# Designing a minibinder against an apolipoprotein D-like protein

The target is an apolipoprotein D-like protein from Anastrepha, or possibly one domain of it.

Target sequence: MQKTILSIIALTLFGLANAQINSGGACPNPPVQSDFNFSSYSGTWHEYAKYPASFEGNSKCVTVVFSPENLSEVYILKRMVNPSTGKSKIIVGEGKEISNSKFMVTYKDPKIPTSYWILSTDYENYAIIYTCEPASGNTHNTYVWILTRSRRPSAAAVMNAGKFLSSNGISLAPLTITDQSNCRD

Starting binder sequence: MKEKKEKLKEEIDELIDEIQRLLEKIFERRNRRGGKKFGKALFKFAKELANFFDEVDDEVDNEDVSEDELKEMIAQLEAVEEFVKKLL

Co-folded model of the target and the binder:
Amino acid sequence: MQKTILSIIALTLFGLANAQINSGGACPNPPVQSDFNFSSYSGTWHEYAKYPASFEGNSKCVTVVFSPENLSEVYILKRMVNPSTGKSKIIVGEGKEISNSKFMVTYKDPKIPTSYWILSTDYENYAIIYTCEPASGNTHNTYVWILTRSRRPSAAAVMNAGKFLSSNGISLAPLTITDQSNCRD
Amino acid sequence: MKEKKEKLKEEIDELIDEIQRLLEKIFERRNRRGGKKFGKALFKFAKELANFFDEVDDEVDNEDVSEDELKEMIAQLEAVEEFVKKLL
């Protein structure tokens, strides 16, 4: 048995849990979904993939409910499962659209970033959520989520989300796939 | 030790009951205002909370549940209750 292969696997696993995506300079301003429709976006989304986010870790069965209060205000519920313990966690937030497709969402935990930009969605299959927050030393942290209506989305939905990201200079490399198997529903 | 856990379990049950009562009031108010799309989104929100409550009930029934785990459940339920009160 090759000890070198096991060492490589251990090193990659060891590095995954702690890496947030940090880049130099000010936050970029990628394009957002034009003419955003609250009612069409509302309801249940499942997390397909994400950039590392410490407040989520490697949670599985991540589900997000986007529920409008009115034409500009929304509440968000996120439920996720710790894969090591099997225990569920809930996060609730209240948001307001500050400009087209750009929300500020307040959570009880102040460490959770508040910006919530919907870059692209077809409302029925996928959505891309982007958050950028300034960080120390003239840098920024980037968070990206690919959400899907189904826990097991079509190849087309995933490909459309990936094409949007690459076409807009948002790297696919940091994406990790969220485990949506064996979820309580 | 057992008596302490039983009091924490009772507190969990009371929190779930209160949150469900608040959701019923919110759901009633939103239905009177109209807007079927908002009602469907609120229903999905309540459904996800119900799934969470079921998971909490299962964990509370687990013989191996720790006092610290019960306290963590209480903290999450208190956060949910505080949030749901804002929706009234």

All structures and outcomes here are model predictions, so experiments might show different effects on binding.

## Step 1: R30L and K37E

With R30L in the binder's first helix and K37E in the following loop, the design is expected to be a much weaker binder. R30 originally forms a salt bridge with the target's E69, while K37 has no steady partner. After the swaps, the binder cannot be placed on the target with confidence. Removing positive charge and adding negative charge near a target glutamate may be the cause, but the two effects cannot be separated. The starting design stays.

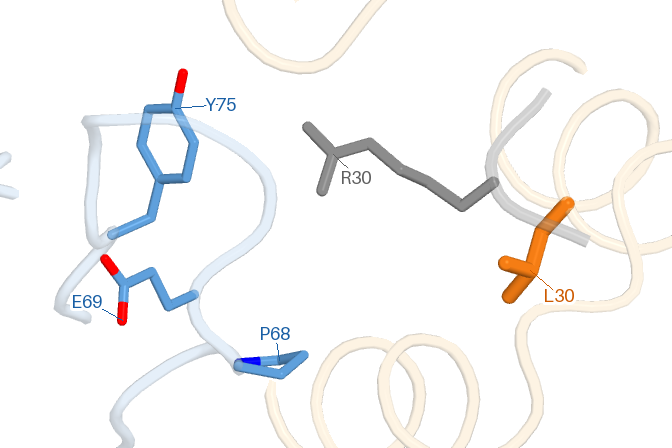
R30L near the target's P68, E69 and Y75, with the old side chain in gray, the new one in orange and target residues in blue. Dashes in these pictures mark polar contacts in a single prediction; the text follows the consensus of the predictions, so the two can differ.

## Step 2: N51I

The predicted effect of N51I, in the second helix, is positive. Asparagine only grazes the target's R79, R184 and D185, whereas isoleucine rests against them. Although these residues are charged, arginine has a hydrocarbon stem and a flat face that a nonpolar side chain can cover, which may explain the gain. I51 is carried forward in the best design so far.

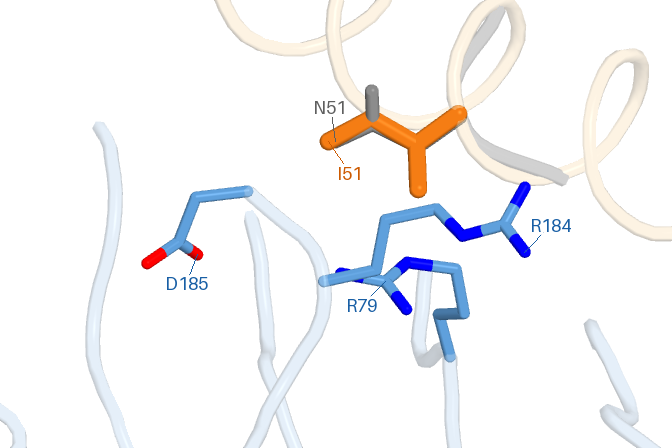
N51I beside the target's R79, R184 and D185.

## Step 3: F45A

F45A, also in the second helix, leaves predicted binding about the same. Phenylalanine lies against the target's L77, and the much smaller alanine touches both V65 and L77. Elsewhere, the binder's V80 gains contact with the target's I90, while its E55 loses a salt bridge to the target's R79, among other shifts. The aromatic ring appears dispensable on this hydrophobic patch. The swap is not kept.

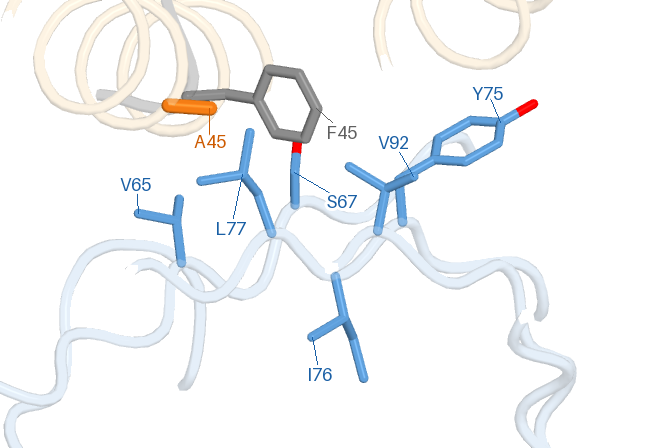
F45A with the target's V65, S67, Y75, I76, L77 and V92.

## Step 4: F38Y and K86L

Combining F38Y in the loop with K86L in the third helix gives what is expected to be a weaker binder. F38 sits against the target's P68, but tyrosine only brushes the target's E69. Leucine cannot keep the salt bridge from K86 to the target's E94, and it makes just glancing contact with that residue and Y75. Either swap could be responsible, and both are dropped.

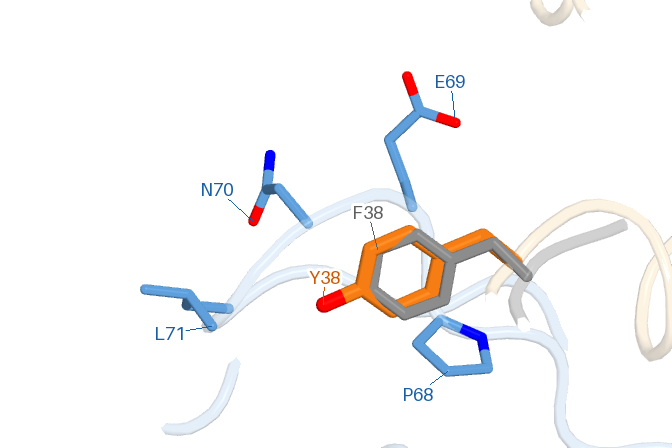
F38Y near the target's P68, E69, N70 and L71.

## Step 5: E82Q

E82Q, in the third helix, has no clear predicted effect. Glutamate forms a salt bridge with K108 in a target loop, while neutral glutamine hardly reaches it. This pair seems to add little, as is common for salt bridges that compete with water. E82 stays.

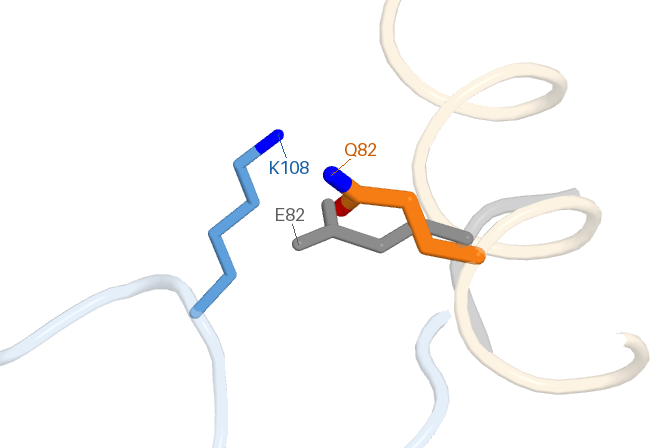
E82Q beside the target's K108.

## Step 6: A41L and F83Y

For A41L in the second helix together with F83Y in the third, the predicted effect is strongly negative. Alanine touches the target's S67, whereas the larger leucine meets S42 and P68, and the binder's F38 loses its own contact with P68. At position 83, both rings lie against the target's Y75 and V92. Leucine may crowd its site, or the added hydroxyl may be poorly accommodated, but the pair does not tell us which. Neither is kept.

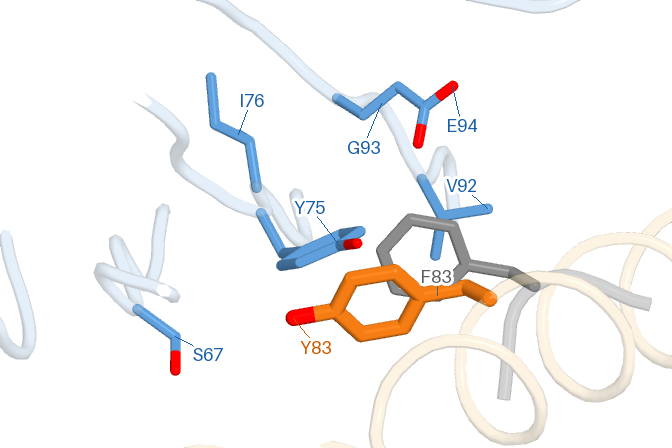
F83Y among the target's S67, Y75, I76, V92, G93 and E94.

## Step 7: K44R

K44R, in the second helix, is expected to make a weaker binder. Lysine touches the target's G43, and arginine keeps that contact while also reaching V65. The charge is unchanged and no contact is lost, so the contacts do not explain the result. K44 stays.

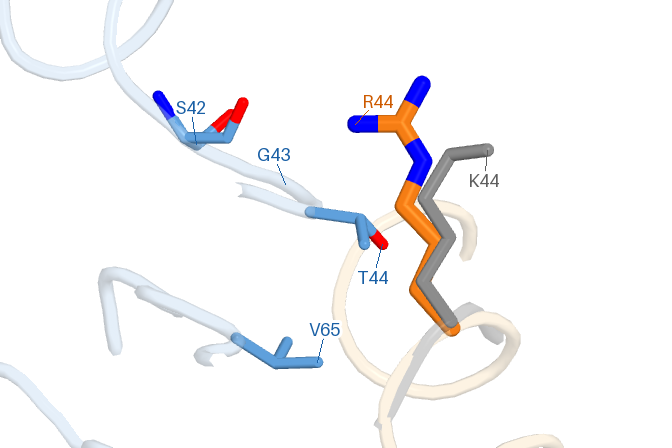
K44R near the target's S42, G43, T44 and V65.

## Step 8: F38G

Predicted binding is essentially unchanged by the loop swap F38G. Glycine gives up the ring's contact with the target's P68 and finds no steady replacement. That contact therefore looks optional, and its loss alone is unlikely to explain step 4. The best design so far keeps F38.

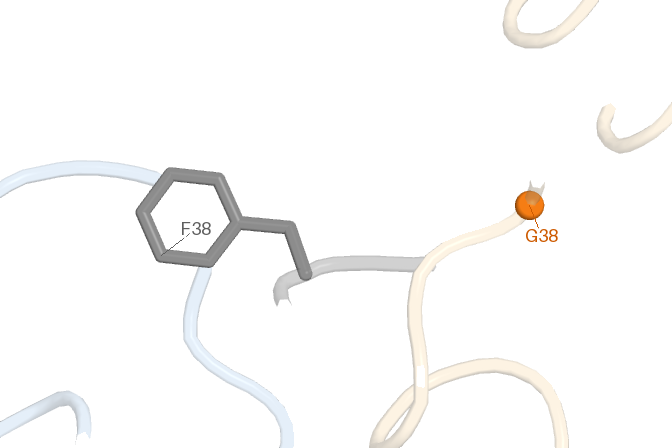
F38G, with the old binder laid onto the new pose and no target residue close enough to be drawn.

## Step 9: K44R and D58E

When K44R is paired with D58E, further along the second helix, the predicted effect is neutral. Arginine touches the target's G43 as lysine does, and glutamate preserves aspartate's salt bridge with the target's R184. Since K44R alone is unfavorable in step 7, D58E may offset it, though these contacts do not show how. Neither swap is adopted.

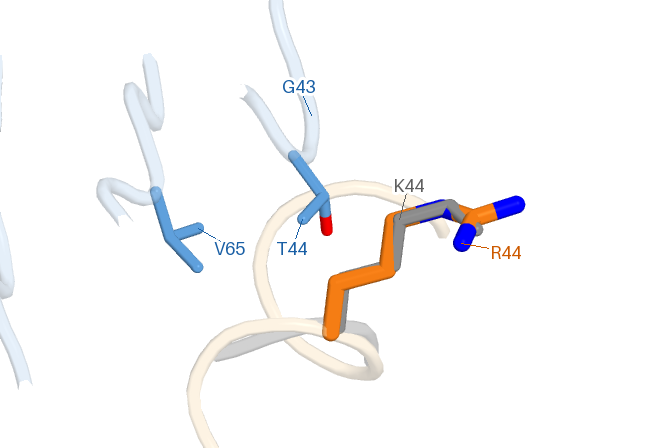
K44R beside the target's G43, T44 and V65.

## Step 10: A41Y and K86Y

A41Y in the second helix and K86Y in the third have a negative predicted effect together. Y41 extends beyond alanine's contact with the target's S67 to reach S42, G43 and P68, and it hydrogen bonds to the backbone of the target's S39. Y86 leans on the target's Y75 but gives up the salt bridge to E94. As in step 6, a bulky residue at 41 accompanies a setback, though again with a second swap that could be responsible. Both are dropped.

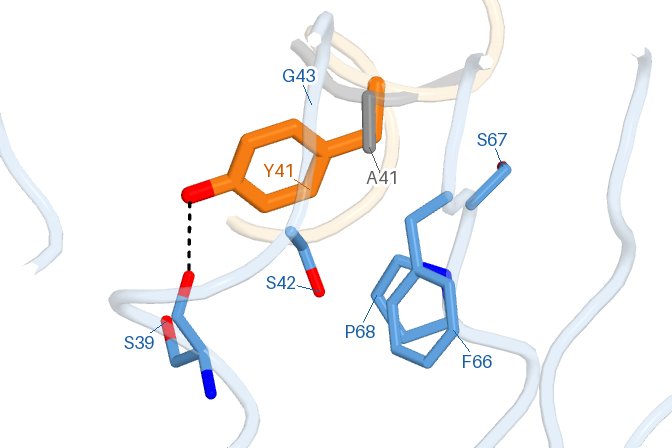
A41Y with the target's S39, S42, G43, F66, S67 and P68.

## Step 11: F45I and I51P

The design carrying F45I and I51P, both in the second helix, is expected to be a stronger binder. Position 45 shifts its contact from the target's L77 to V65. Proline keeps contact with the target's R79 and R184 but no longer reaches D185. Nearby, the backbone of the binder's E48 gains a hydrogen bond to the target's R79, and the binder's E55 exchanges its salt bridge with R79 for a hydrogen bond to the backbone of the target's S88.

The helix may be settling differently against the target's strands, but this step alone cannot credit either swap. Both enter the best design so far.

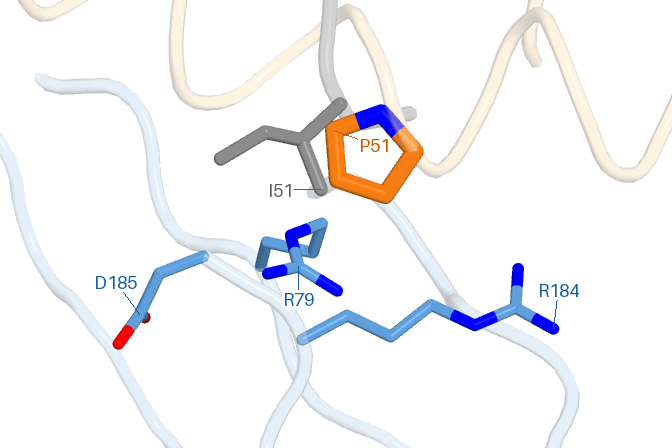
I51P beside the target's R79, R184 and D185.

## Step 12: A41N and E69D

A41N in the second helix and E69D in the third make little difference to predicted binding. Asparagine touches the target's S67 just as alanine does, and the binder's D69 retains the salt bridge with the target's K87. Modest changes that preserve the same partners appear to be tolerated here. Neither is carried forward.

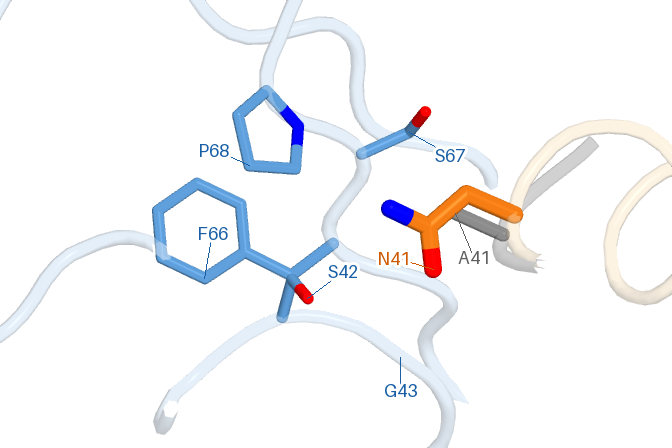
A41N near the target's S42, G43, F66, S67 and P68.

## Step 13: K37L

The loop swap K37L is expected to give neither a stronger nor a weaker binder. Lysine has no steady target contact, and leucine only skims the target's S39 and L71. Meanwhile, the binder's E59 and Q76 stop nestling against the target's K87 and K89, respectively. The new contact is probably too light to matter, and K37 stays.

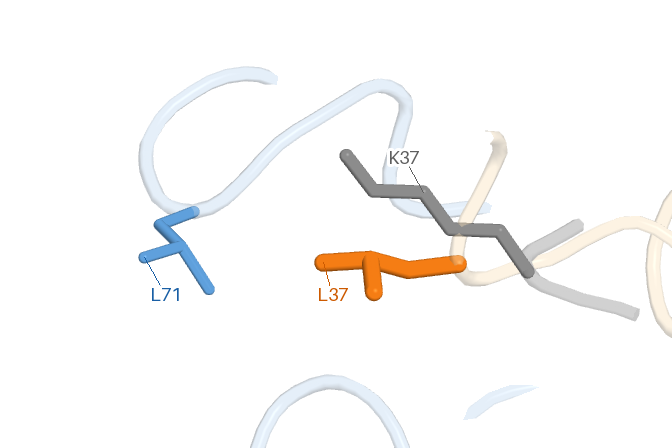
K37L near the target's L71.

## Step 14: F52L

F52L, in the second helix, has a negative predicted effect. Phenylalanine presses against the target's S88 and I90, which leucine scarcely reaches. The binder's Q76 gains contact with the target's I90, evidently without making up the loss. Leucine is also hydrophobic, so the ring's size and flat shape are probably what suit this stretch of strand. F52 is retained.

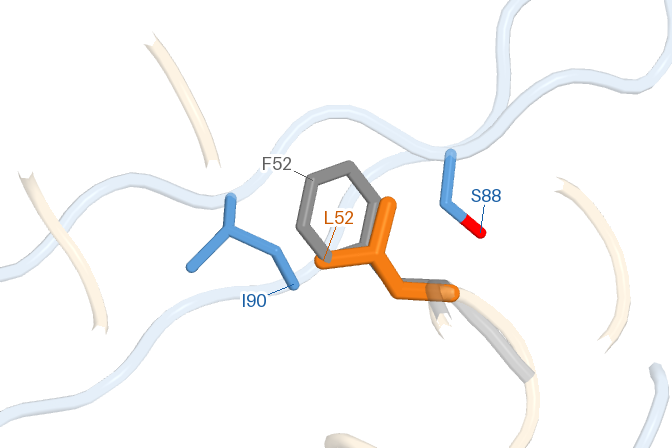
F52L beside the target's S88 and I90.

## Step 15: K86N

With K86N in the third helix, predicted binding stays about level. K86 lies against the target's Y75 and E94, forming a backbone hydrogen bond with the former and a salt bridge with the latter. Asparagine has no steady contact, and the binder adopts a different pose, which complicates the comparison. Still, the result cautions against blaming steps 4 and 10 on the lost salt bridge alone. K86 stays.

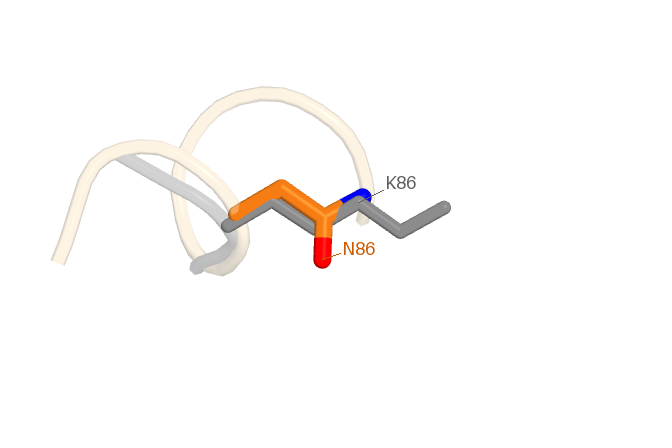
K86N, with the old binder laid onto the new pose and no target residue near enough to be drawn.

## Step 16: P51I

P51I returns isoleucine to this second-helix position, and the result is expected to be a stronger binder. Isoleucine reaches the target's D185 as well as R79 and R184, and the binder's I45 gains contact with the target's L77. The binder's E48 loses its backbone hydrogen bond to the target's R79 and its close fit against R79 and V65. Fuller coverage of the target may outweigh that loss, and isoleucine also restores the backbone NH that proline denies a helix.

This becomes the best design so far. It differs from the step 2 design only by F45I, which suggests that I45 supplies the gain in step 11.

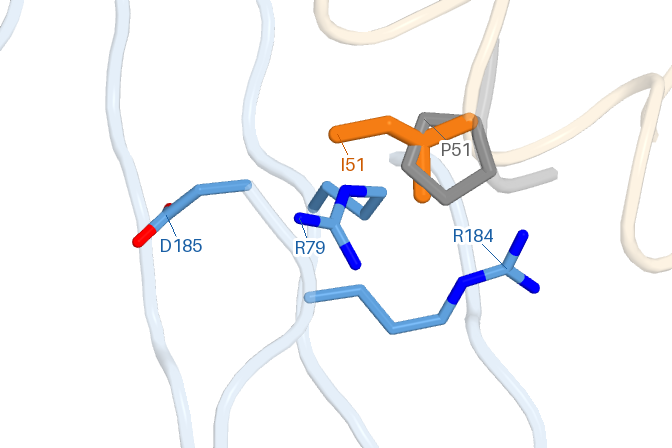
P51I with the target's R79, R184 and D185.

## Step 17: E69D

On its own, E69D in the third helix has a negligible predicted effect. The shorter aspartate still forms a salt bridge with the target's K87 and also rests against it, while the binder's D58 gains a salt bridge with the target's R184. As in step 12, either acidic side chain seems to serve. The binder keeps E69.

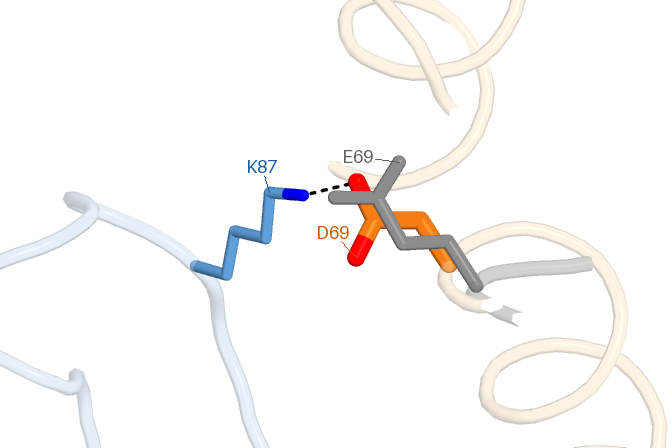
E69D beside the target's K87.

## Step 18: K37L

Tried with I51 back in place, K37L again leaves predicted binding much as it was. Lysine has no steady partner, whereas leucine now settles against N70 and L71 in a target loop. Even this closer contact brings no clear benefit, so the swap is not kept.

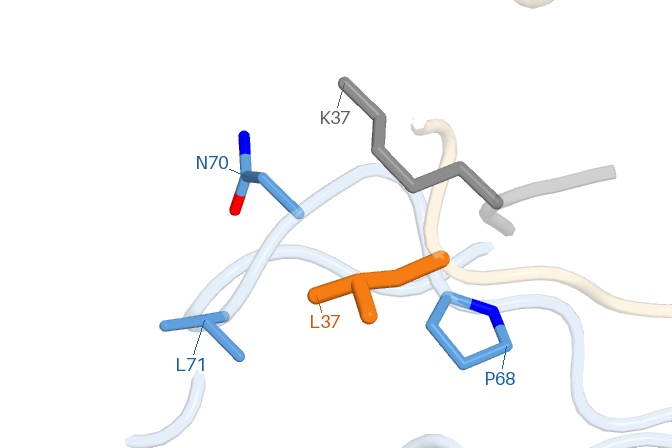
K37L near the target's P68, N70 and L71.

## What this target wants from a binder

The best design overall comes from step 16 and differs from the start by F45I and N51I. It is expected to be a much stronger binder than the starting design, and its interface is predicted with confidence.

Final binder sequence: MKEKKEKLKEEIDELIDEIQRLLEKIFERRNRRGGKKFGKALFKIAKELAIFFDEVDDEVDNEDVSEDELKEMIAQLEAVEEFVKKLL

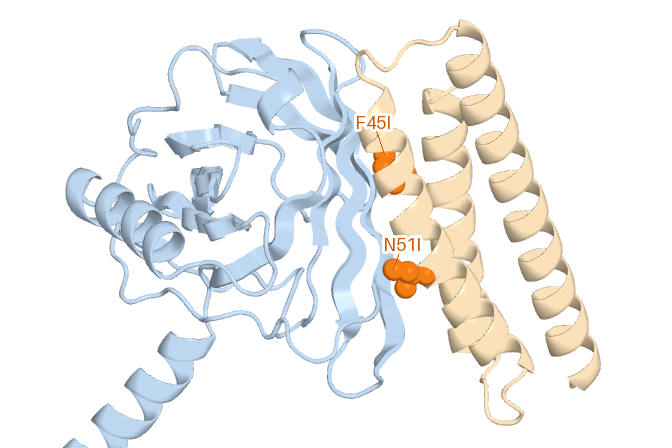
The whole final complex, with the target in pale blue, the binder in pale orange and side chains that differ from the start as orange spheres.

The predictions favor nonpolar side chains of the right shape along the binder's second helix. Isoleucine at 45 covers the target's V65 and L77, and isoleucine at 51 outperforms asparagine and proline against the target's R79, R184 and D185. Position 52 favors phenylalanine over leucine against the target's S88 and I90. The binder's L49, V80, F83 and L87 extend this hydrophobic surface across the target's L77, I90, V92 and Y75, though none is tested alone.

Polar contacts surround this surface. The binder's E48 and D54 pair with the target's R79 and R184, its E59 and E69 with K87, and its R30 with the target's E69. The binder's E55 and Q76 hydrogen bond to the target's backbone at S88 and I90. Aspartate serves as well as glutamate at binder position 69, while the charge at 82 and the loop contacts at 37 and 38 appear to add little.

The predictions argue against shrinking F52 to leucine or introducing K44R alone. With less certainty, because the evidence comes from paired swaps, they also favor keeping position 41 small, leaving F83 unchanged, avoiding leucine or tyrosine at 86, and preserving the positive charge around R30 and K37.